Side-chain swaps in a nanobody against a PadR-like DNA-binding protein

The target is a PadR-like DNA-binding protein from Halobacteriales.

Target sequence: MNKLTSFQRDSLWIIAGLSKPNGVTIKDELEAYYDTAIQAGRLYPNLDTLVNKGLARKDKVDGRTNAYILTDHGHRALDARCKWIETYLNGIADE

Starting nanobody, numbered sequentially along the chain: QVQLVESGGGLVQAGGSLRLSCAASGATFRIILMTWFRQAPGKEREFVAAVATGISFTTYLPSVKGRFTISRDNAKNTVYLQMSSLKPEDTAVYYCGGIALGGGLNLKAISYWGQGTQVTVSS

Backbone model:
């Protein structure tokens, strides 16, 4: 269940939210959120991990560009994360 | 910086309907879960409903399930709460909240809150 790093989980949410982003688009969104540069050497191995775990897949869009797409397994993983968050929702409102 | 602005509150007779809106602005696509909470005077803030960004996930407080529907319009960065069959016990200030991408491990706080909109249901 907790197989993903925070970086991998954030990347998976970006893929879900943008539908079919390429790696550059994912990098740009993560850099905008974290307000820091993200090296290709960090990004692409982590995206490959999502693909190898069956949470996302790569489709070639043109000769050089891959789109990343949430799989059914990836959708279920994010759903399970939301159900886990749900168990804490009343505690979130606590001052 | 994200801002959440609620609207659509008001006074309604029991059995009536209202639709609340929560418009998000700023760096908005970092929110993974949009939520509604409510707080009646003298009571603790209570979770009402949530909808996820990017996947089909919704959840509801059991006492509102079947009467309230949460939905989202991603193009407008807006989340709605359609409330029907309203009861006097639904009277509260309704708050929109957002849980951000990369949020804390404990989910210790909603990352963003609106200022609230009053819903009053008369008997």
């Amino acid at each position: 269940m907790n197989k993903l790093t925070s970086f991998q989980r954030d990347s998976l949410w970006i893929i879900a939210g943008l539908s079919k982003p390429n790696g550059v688009t994912i990098k740009d969104e993560l850099e905008a959120y974290y307000d820091t540069a993200i090296q290709a050497g960090r990004l692409y191995p982590n995206l490959d991990t999502l693909v190898n775990k069956g949470l996302a897949r790569k489709d070639k869009v043109d000769g050089r560009t891959n789109a990343y797409i949430l799989t059914d397994h990836g959708h279920r993983a994010l759903d399970a994360r939301c159900k886990w968050i749900e168990t804490y929702l009343n505690g979130i409102a606590d001052e | 910086q994200v801002q959440l602005v609620e609207s659509g509150g008001g006074l309604v007779q029991a059995g009536g309907s209202l639709r609340l809106s929560c418009a998000a602005s700023g760096a908005t696509f970092r929110i993974i879960l949009m939520t509604w909470f409510r707080q009646a005077p003298g009571k603790e803030r209570e979770f009402v409903a949530a909808v996820a960004t990017g996947i089909s996930f919704t959840t509801y407080l059991p006492s509102v399930k079947g009467r309230f529907t949460i939905s989202r319009d991603n193009a407008k960065n807006t989340v709605y709460l359609q409330m029907s069959s309203l009861k006097p016990e639904d009277t509260a200030v309704y708050y929109c909240g957002g849980i951000a991408l990369g949020g804390g491990l404990n989910l210790k706080a909603i990352s963003y809150w609106g200022q609230g909109t009053q819903v009053t249901v008369s008997s």

All structures and binding effects described here come from computation, and none has been measured in a laboratory.

The first step, p.Leu101Lys in the nanobody's CDR3, ranks worse than its parent, the best design so far. Leucine rests against target Asp10, Trp13, Ile14 and Tyr33. Lysine keeps the backbone hydrogen bond to Tyr33 but loses Ile14, and its charge probably suits this largely hydrophobic patch poorly.

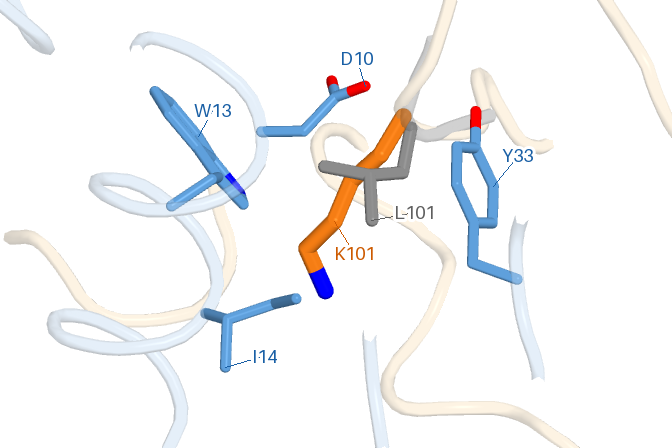
The p.Leu101Lys swap beside target Asp10, Trp13, Ile14 and Tyr33, with the old side chain gray, the new one orange and target residues blue. Throughout, dashed lines are the polar contacts of just the one model drawn; the discussion ignores those that don't recur across predictions.

With p.Ile110Tyr in CDR3, predicted affinity is about unchanged. Isoleucine has no lasting contact, whereas tyrosine reaches target Tyr33. Binder Phe47 leaves target Leu89, however, so gains and losses may cancel. The parent stays.

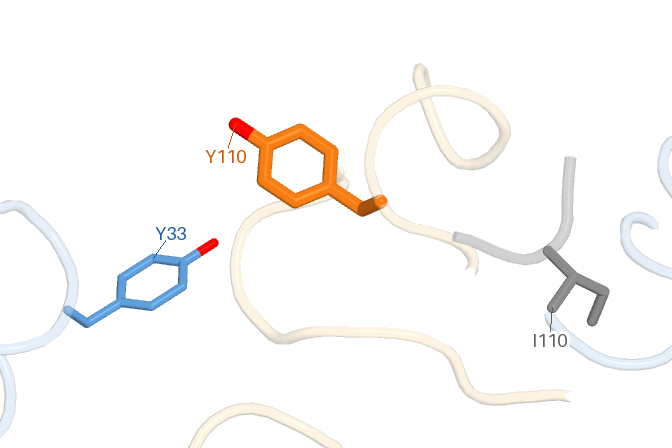
The p.Ile110Tyr swap near target Tyr33, with the old binder laid onto the new pose.

The combination p.Arg30Leu + p.Thr35Arg + p.Lys108Ile is predicted to be tolerated, without displacing the parent. In CDR1, binder position 30 trades target Tyr33 for Trp13, while the new Arg35 forms a salt bridge with target Glu86 and hydrogen bonds to Leu89 and Asn90. Binder Ile108 finds no steady partner. The pose shifts and binder Thr59 loses its hydrogen bond to Glu86, perhaps offsetting the new bonds.

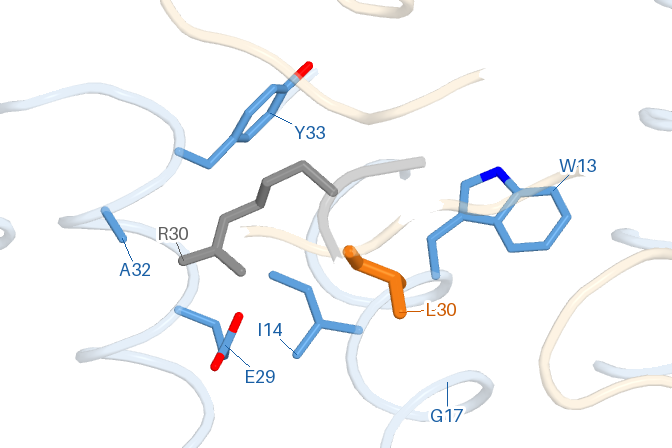
The p.Arg30Leu swap with target Trp13, Glu29, Ala32 and Tyr33.

Next, p.Phe57Leu + p.Ile99Pro + p.Leu105Ile is predicted to be severely damaging. In the parent, Phe57 of CDR2 lies against target Cys82 and Lys83, Ile99 meets target Leu89, and Leu105 grazes target Trp84. The variant cannot be placed reliably. Losing the aromatic ring or constraining CDR3 with proline could be responsible.

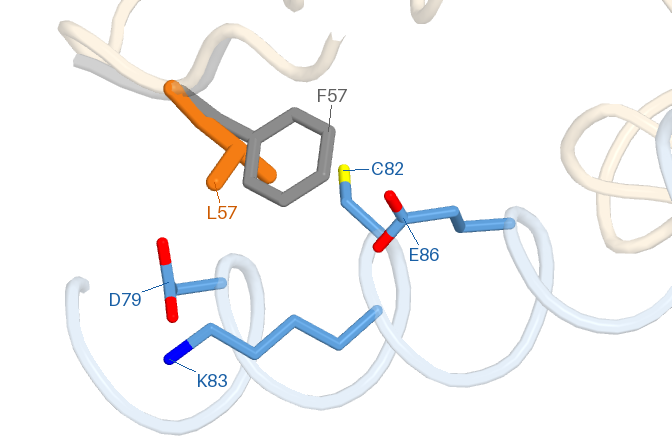
The p.Phe57Leu swap near target Cys82 and Lys83, with the variant laid onto the earlier design's pose.

The pair p.Ile55Ala + p.Leu107Ile ranks far worse. Binder Ile55 in CDR2 normally nestles among target Trp13, His75, Leu78 and Asp79, and binder Leu107 touches target Ile92. No dependable pose emerges. Alanine plausibly leaves a cavity, although the two swaps are not tested separately.

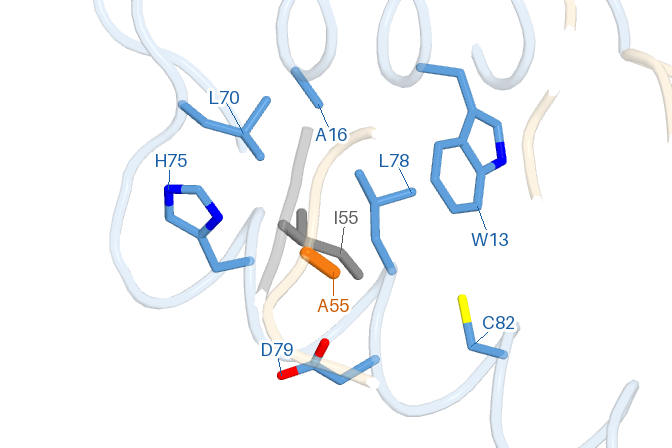
The p.Ile55Ala swap among target Trp13, His75, Leu78 and Asp79.

Predicted affinity increases with p.Thr28Val + p.Phe57Tyr + p.Lys108Ile, and this design becomes the parent. Binder Tyr57 retains the ring contacts and adds hydrogen bonds to target Glu86 and the Cys82 backbone. Where binder Lys108 had no steady partner, isoleucine now lies against the hydrophobic target residues Trp84, Ile85, Tyr88 and Ile92. Position 28 stays out of contact. Either new set of interactions could help, though Ile108 made none in the earlier shifted pose.

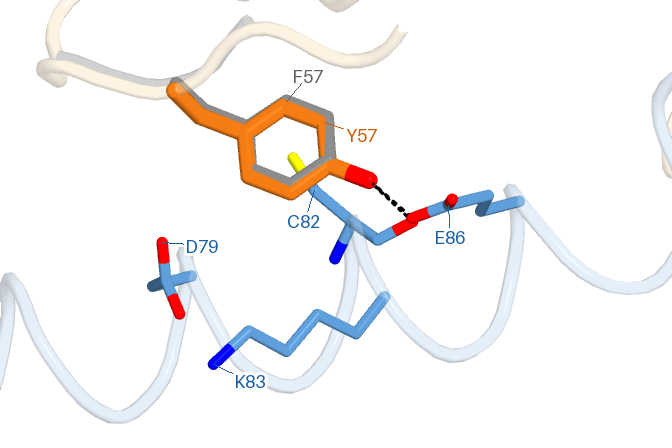
The p.Phe57Tyr swap with target Asp79, Cys82, Lys83 and Glu86.

The step p.Leu33Tyr + p.Thr59Asn + p.Ile108Val is computed to be unfavorable. In CDR1, Tyr33 gives up target Ile85 while reaching Glu86 and Leu89, and binder Asn59 preserves the hydrogen bond to Glu86. The shorter Val108 keeps target Trp84 and Tyr88 but loses Ile85 and Ile92. Thinner coverage around Ile85 is one possible cause.

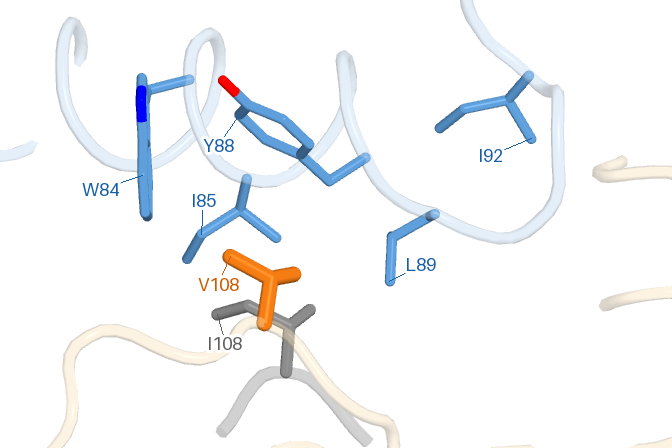
The p.Ile108Val swap with target Trp84, Ile85, Tyr88 and Ile92.

On its own, p.Tyr57Trp ranks level with the parent, which is retained. Tryptophan leans on target Cys82 and Glu86, giving up Lys83 and both of tyrosine's hydrogen bonds. Its broader ring may compensate, suggesting that those bonds are dispensable.

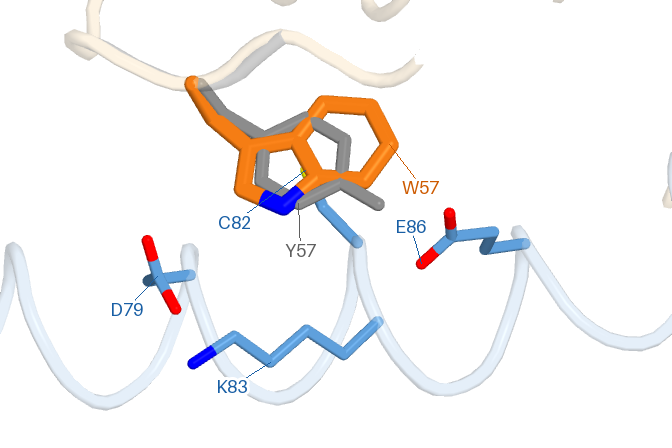
The p.Tyr57Trp swap with target Cys82, Lys83 and Glu86.

Together, p.Arg30Leu + p.Gly104Gln + p.Ile108Glu are expected to reduce affinity. Binder Leu30 still touches target Tyr33 but lacks the hydrogen bond that arginine makes to the target Ala32 backbone in this parent. Binder Gln104 has no lasting contact, and Glu108 loses the whole patch around target Trp84. A carboxylate is probably a poor match for that nonpolar surface.

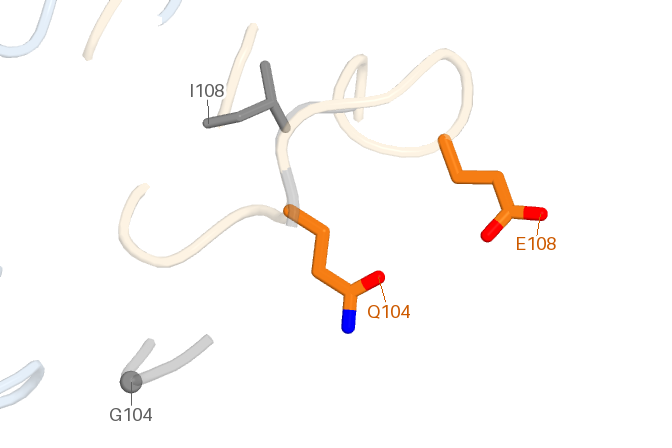
The p.Ile108Glu and p.Gly104Gln swaps, with the old binder laid onto the new pose and no target residue near enough to draw.

Predicted affinity decreases with p.Leu101Phe + p.Gly104Thr + p.Ile110Val, all in CDR3. Phenylalanine keeps every partner of leucine, while Thr104 loses a faint contact with target Ser6 and Val110 no longer reaches target Ile92. These small losses do not clearly explain the result.

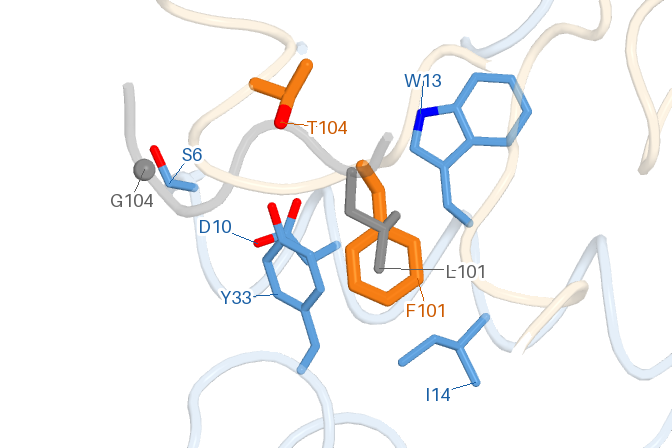
The p.Leu101Phe and p.Gly104Thr swaps with target Ser6, Asp10, Trp13, Ile14 and Tyr33.

The set p.Ile32Asn + p.Ile99Leu + p.Leu105Gly ranks below the parent. Binder Asn32 still meets target Trp13, now with a polar side chain, Leu99 only brushes target Ile85, and position 105 remains out of contact. Binder Leu33 loses target Cys82 and Ile85, and binder Ile55 loses Trp13, hinting at a general loosening of hydrophobic packing.

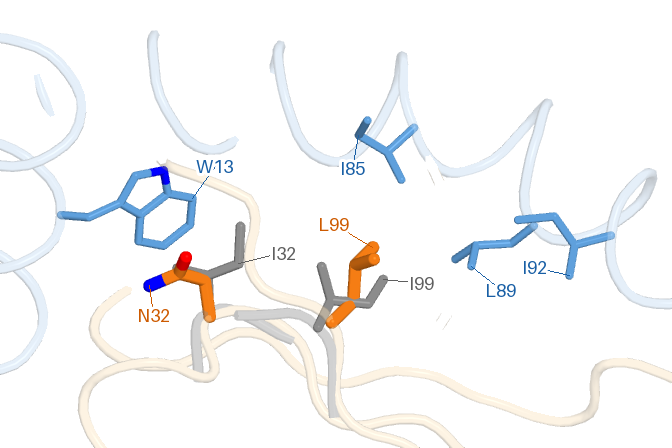
The p.Ile99Leu and p.Ile32Asn swaps with target Trp13, Ile85, Leu89 and Ile92.

The pair p.Arg30His + p.Tyr57Trp is computed to be favorable, and both swaps carry forward. Binder His30 lies against target Ala32 and Tyr33, and its hydrogen bond goes to the target Glu29 backbone instead of Ala32. Neighboring binder Phe29 gains target Leu18, and Trp57 again covers Cys82 and Glu86. Since Trp57 alone was neutral, histidine probably supplies the gain, either by itself or together with the tryptophan.

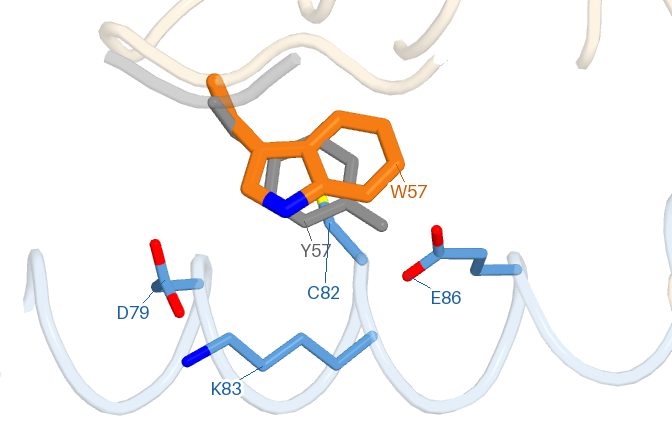
The p.Tyr57Trp swap with target Asp79, Cys82, Lys83 and Glu86.

In CDR3, p.Ala109Val is predicted to be neutral, and the parent stays. Alanine only skims target Ile92 and valine makes no steady contact, so this position seems to contribute little.

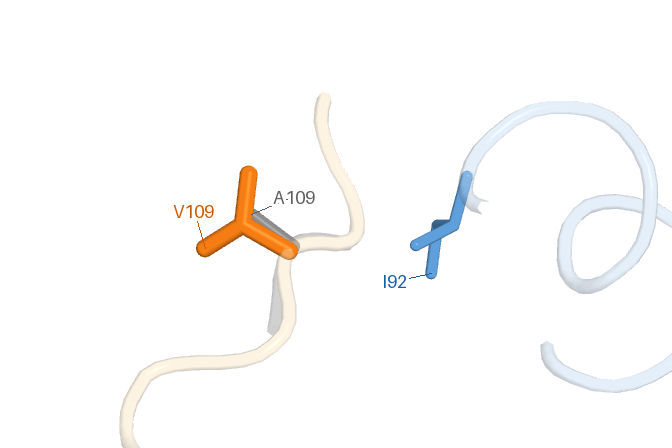
The p.Ala109Val swap near target Ile92.

The CDR2 swap p.Gly54Pro is expected to reduce affinity. Glycine barely reaches target Ala16 and Gly17, while proline presses against Trp13 and Ala16. Yet binder His30 loses its hold on target Glu29 and Ala32. The rigid ring may gain local contact at the expense of the adjacent loop's fit.

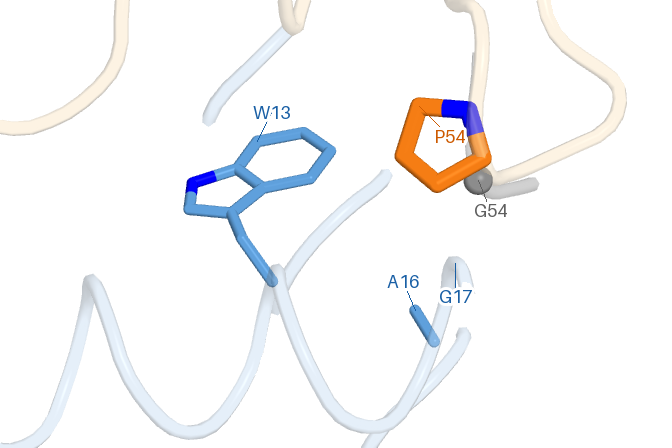
The p.Gly54Pro swap with target Trp13, Ala16 and Gly17.

For p.Ile108Tyr, the computed effect is unfavorable. Tyrosine keeps target Ile85 and hydrogen-bonds to Arg81, but abandons Trp84 and Ile92. The binder's framework also loses contacts with target Asn90 and Ala93. Isoleucine's compact, branched shape appears to fit this patch better than a long polar ring.

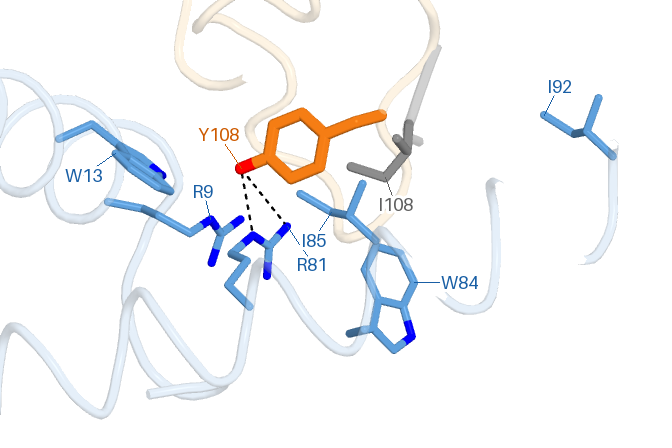
The p.Ile108Tyr swap with target Arg81, Trp84, Ile85 and Ile92.

Combining p.Gly102Tyr + p.Asn106Gln in CDR3 leaves the ranking about the same, so neither is kept. Position 102 bonds to target Asp10 through its backbone, which tyrosine can do as well as glycine. Neither residue at 106 has a steady partner here. Binder Gly103 gains a bond to Asp10, while framework contacts with target Leu89 and Asn90 are lost.

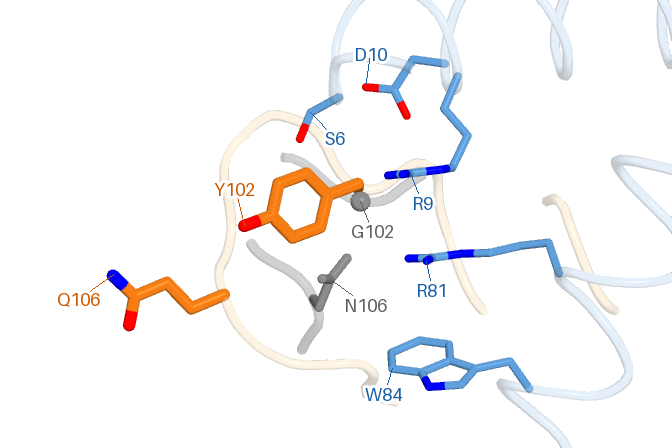
The p.Gly102Tyr and p.Asn106Gln swaps with target Arg9, Asp10, Arg81 and Trp84.

The single swap p.His30Trp is predicted to be advantageous and yields a new parent. Tryptophan stays against target Ala32 and Tyr33 without the hydrogen bond to Glu29, and binder Phe29 additionally reaches target Gly17. A broad aromatic face seems to be worth more here than that bond.

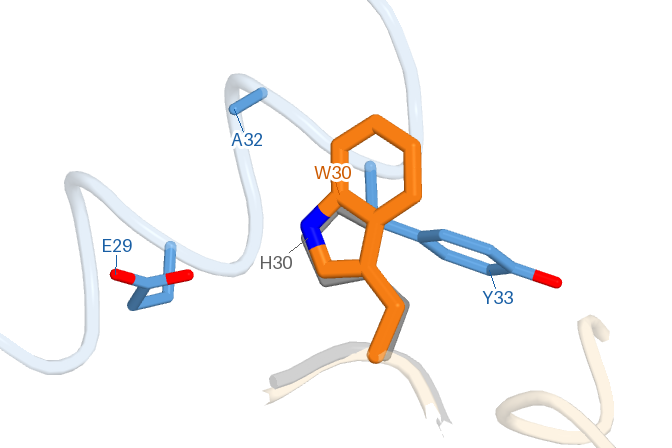
The p.His30Trp swap with target Glu29, Ala32 and Tyr33.

With p.Ile99Val + p.Ile110Leu, the design ranks worse. Position 99 only grazes the target before and after, and position 110 has no stable contact. Nevertheless, binder Phe29 loses target Gly17 and Leu18, and binder Ala100 loses target Tyr33. These conservative swaps may act indirectly, by altering how the loops are supported.

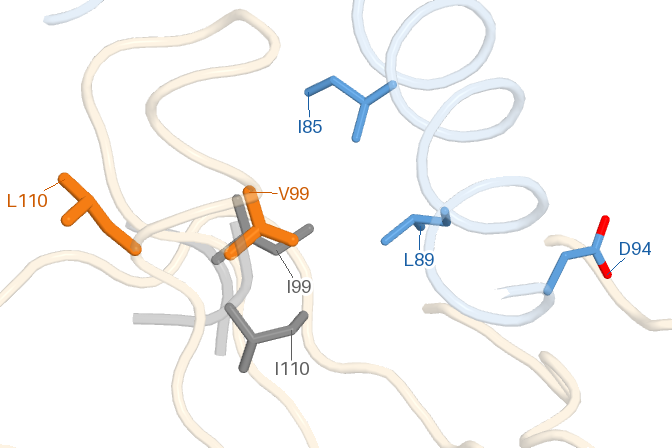
The p.Ile99Val and p.Ile110Leu swaps with target Ile85, Leu89 and Asp94.

Predicted affinity decreases sharply with p.Leu33Ser + p.Tyr112Phe. Binder Leu33 rests on target Ile85, but the small, polar serine has no steady partner. Binder Phe29 also loses target Gly17 and Leu18, and Trp30 loses target Ala32. Position 112 stays off the target, making serine the likelier cause, though it is not isolated.

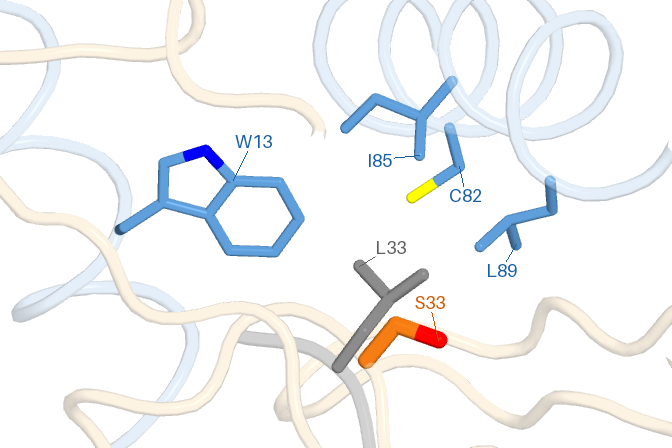
The p.Leu33Ser swap with target Trp13, Cys82, Ile85 and Leu89.

The best design overall carries p.Thr28Val + p.Arg30Trp + p.Phe57Trp + p.Lys108Ile. It ranks far better than the start, and its interface is predicted with confidence.

Final sequence: QVQLVESGGGLVQAGGSLRLSCAASGAVFWIILMTWFRQAPGKEREFVAAVATGISWTTYLPSVKGRFTISRDNAKNTVYLQMSSLKPEDTAVYYCGGIALGGGLNLIAISYWGQGTQVTVSS

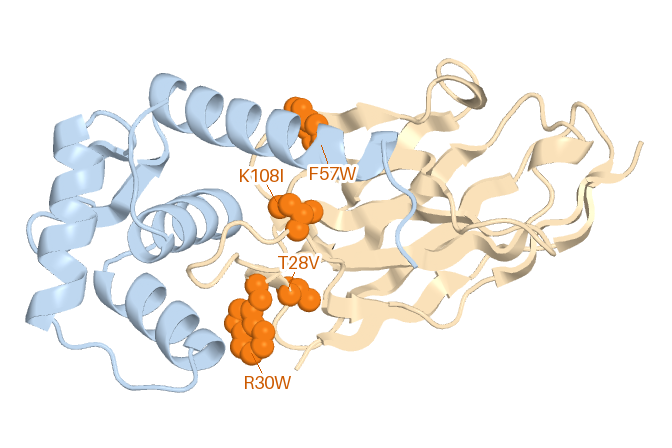
The whole final complex, with the target pale blue, the binder pale orange and side chains that differ from the start as orange spheres.

The predictions favor hydrophobic coverage of this target's helices. Around target Trp13, they favor keeping binder Ile32, Ile55 and Leu101. Along target Trp84, Ile85 and Leu89, they favor binder Ile108, Leu33 and the framework's Phe37 and Phe47. Large aromatics suit two sites: tryptophan at binder position 30 against target Ala32 and Tyr33, and tyrosine or tryptophan at 57 by target Cys82 and Glu86. Hydrogen bonds complete the modelled interface, from binder Thr59 to target Glu86, Asn106 to target Arg81, and the binder's backbone to target Asp10, Tyr33 and His75.

The predictions argue against lysine at binder position 101, proline at 54 and tyrosine at 108. With less certainty, because the swaps came in groups, they also disfavor shrinking 33 or 55, altering 99, and placing valine or glutamate at 108.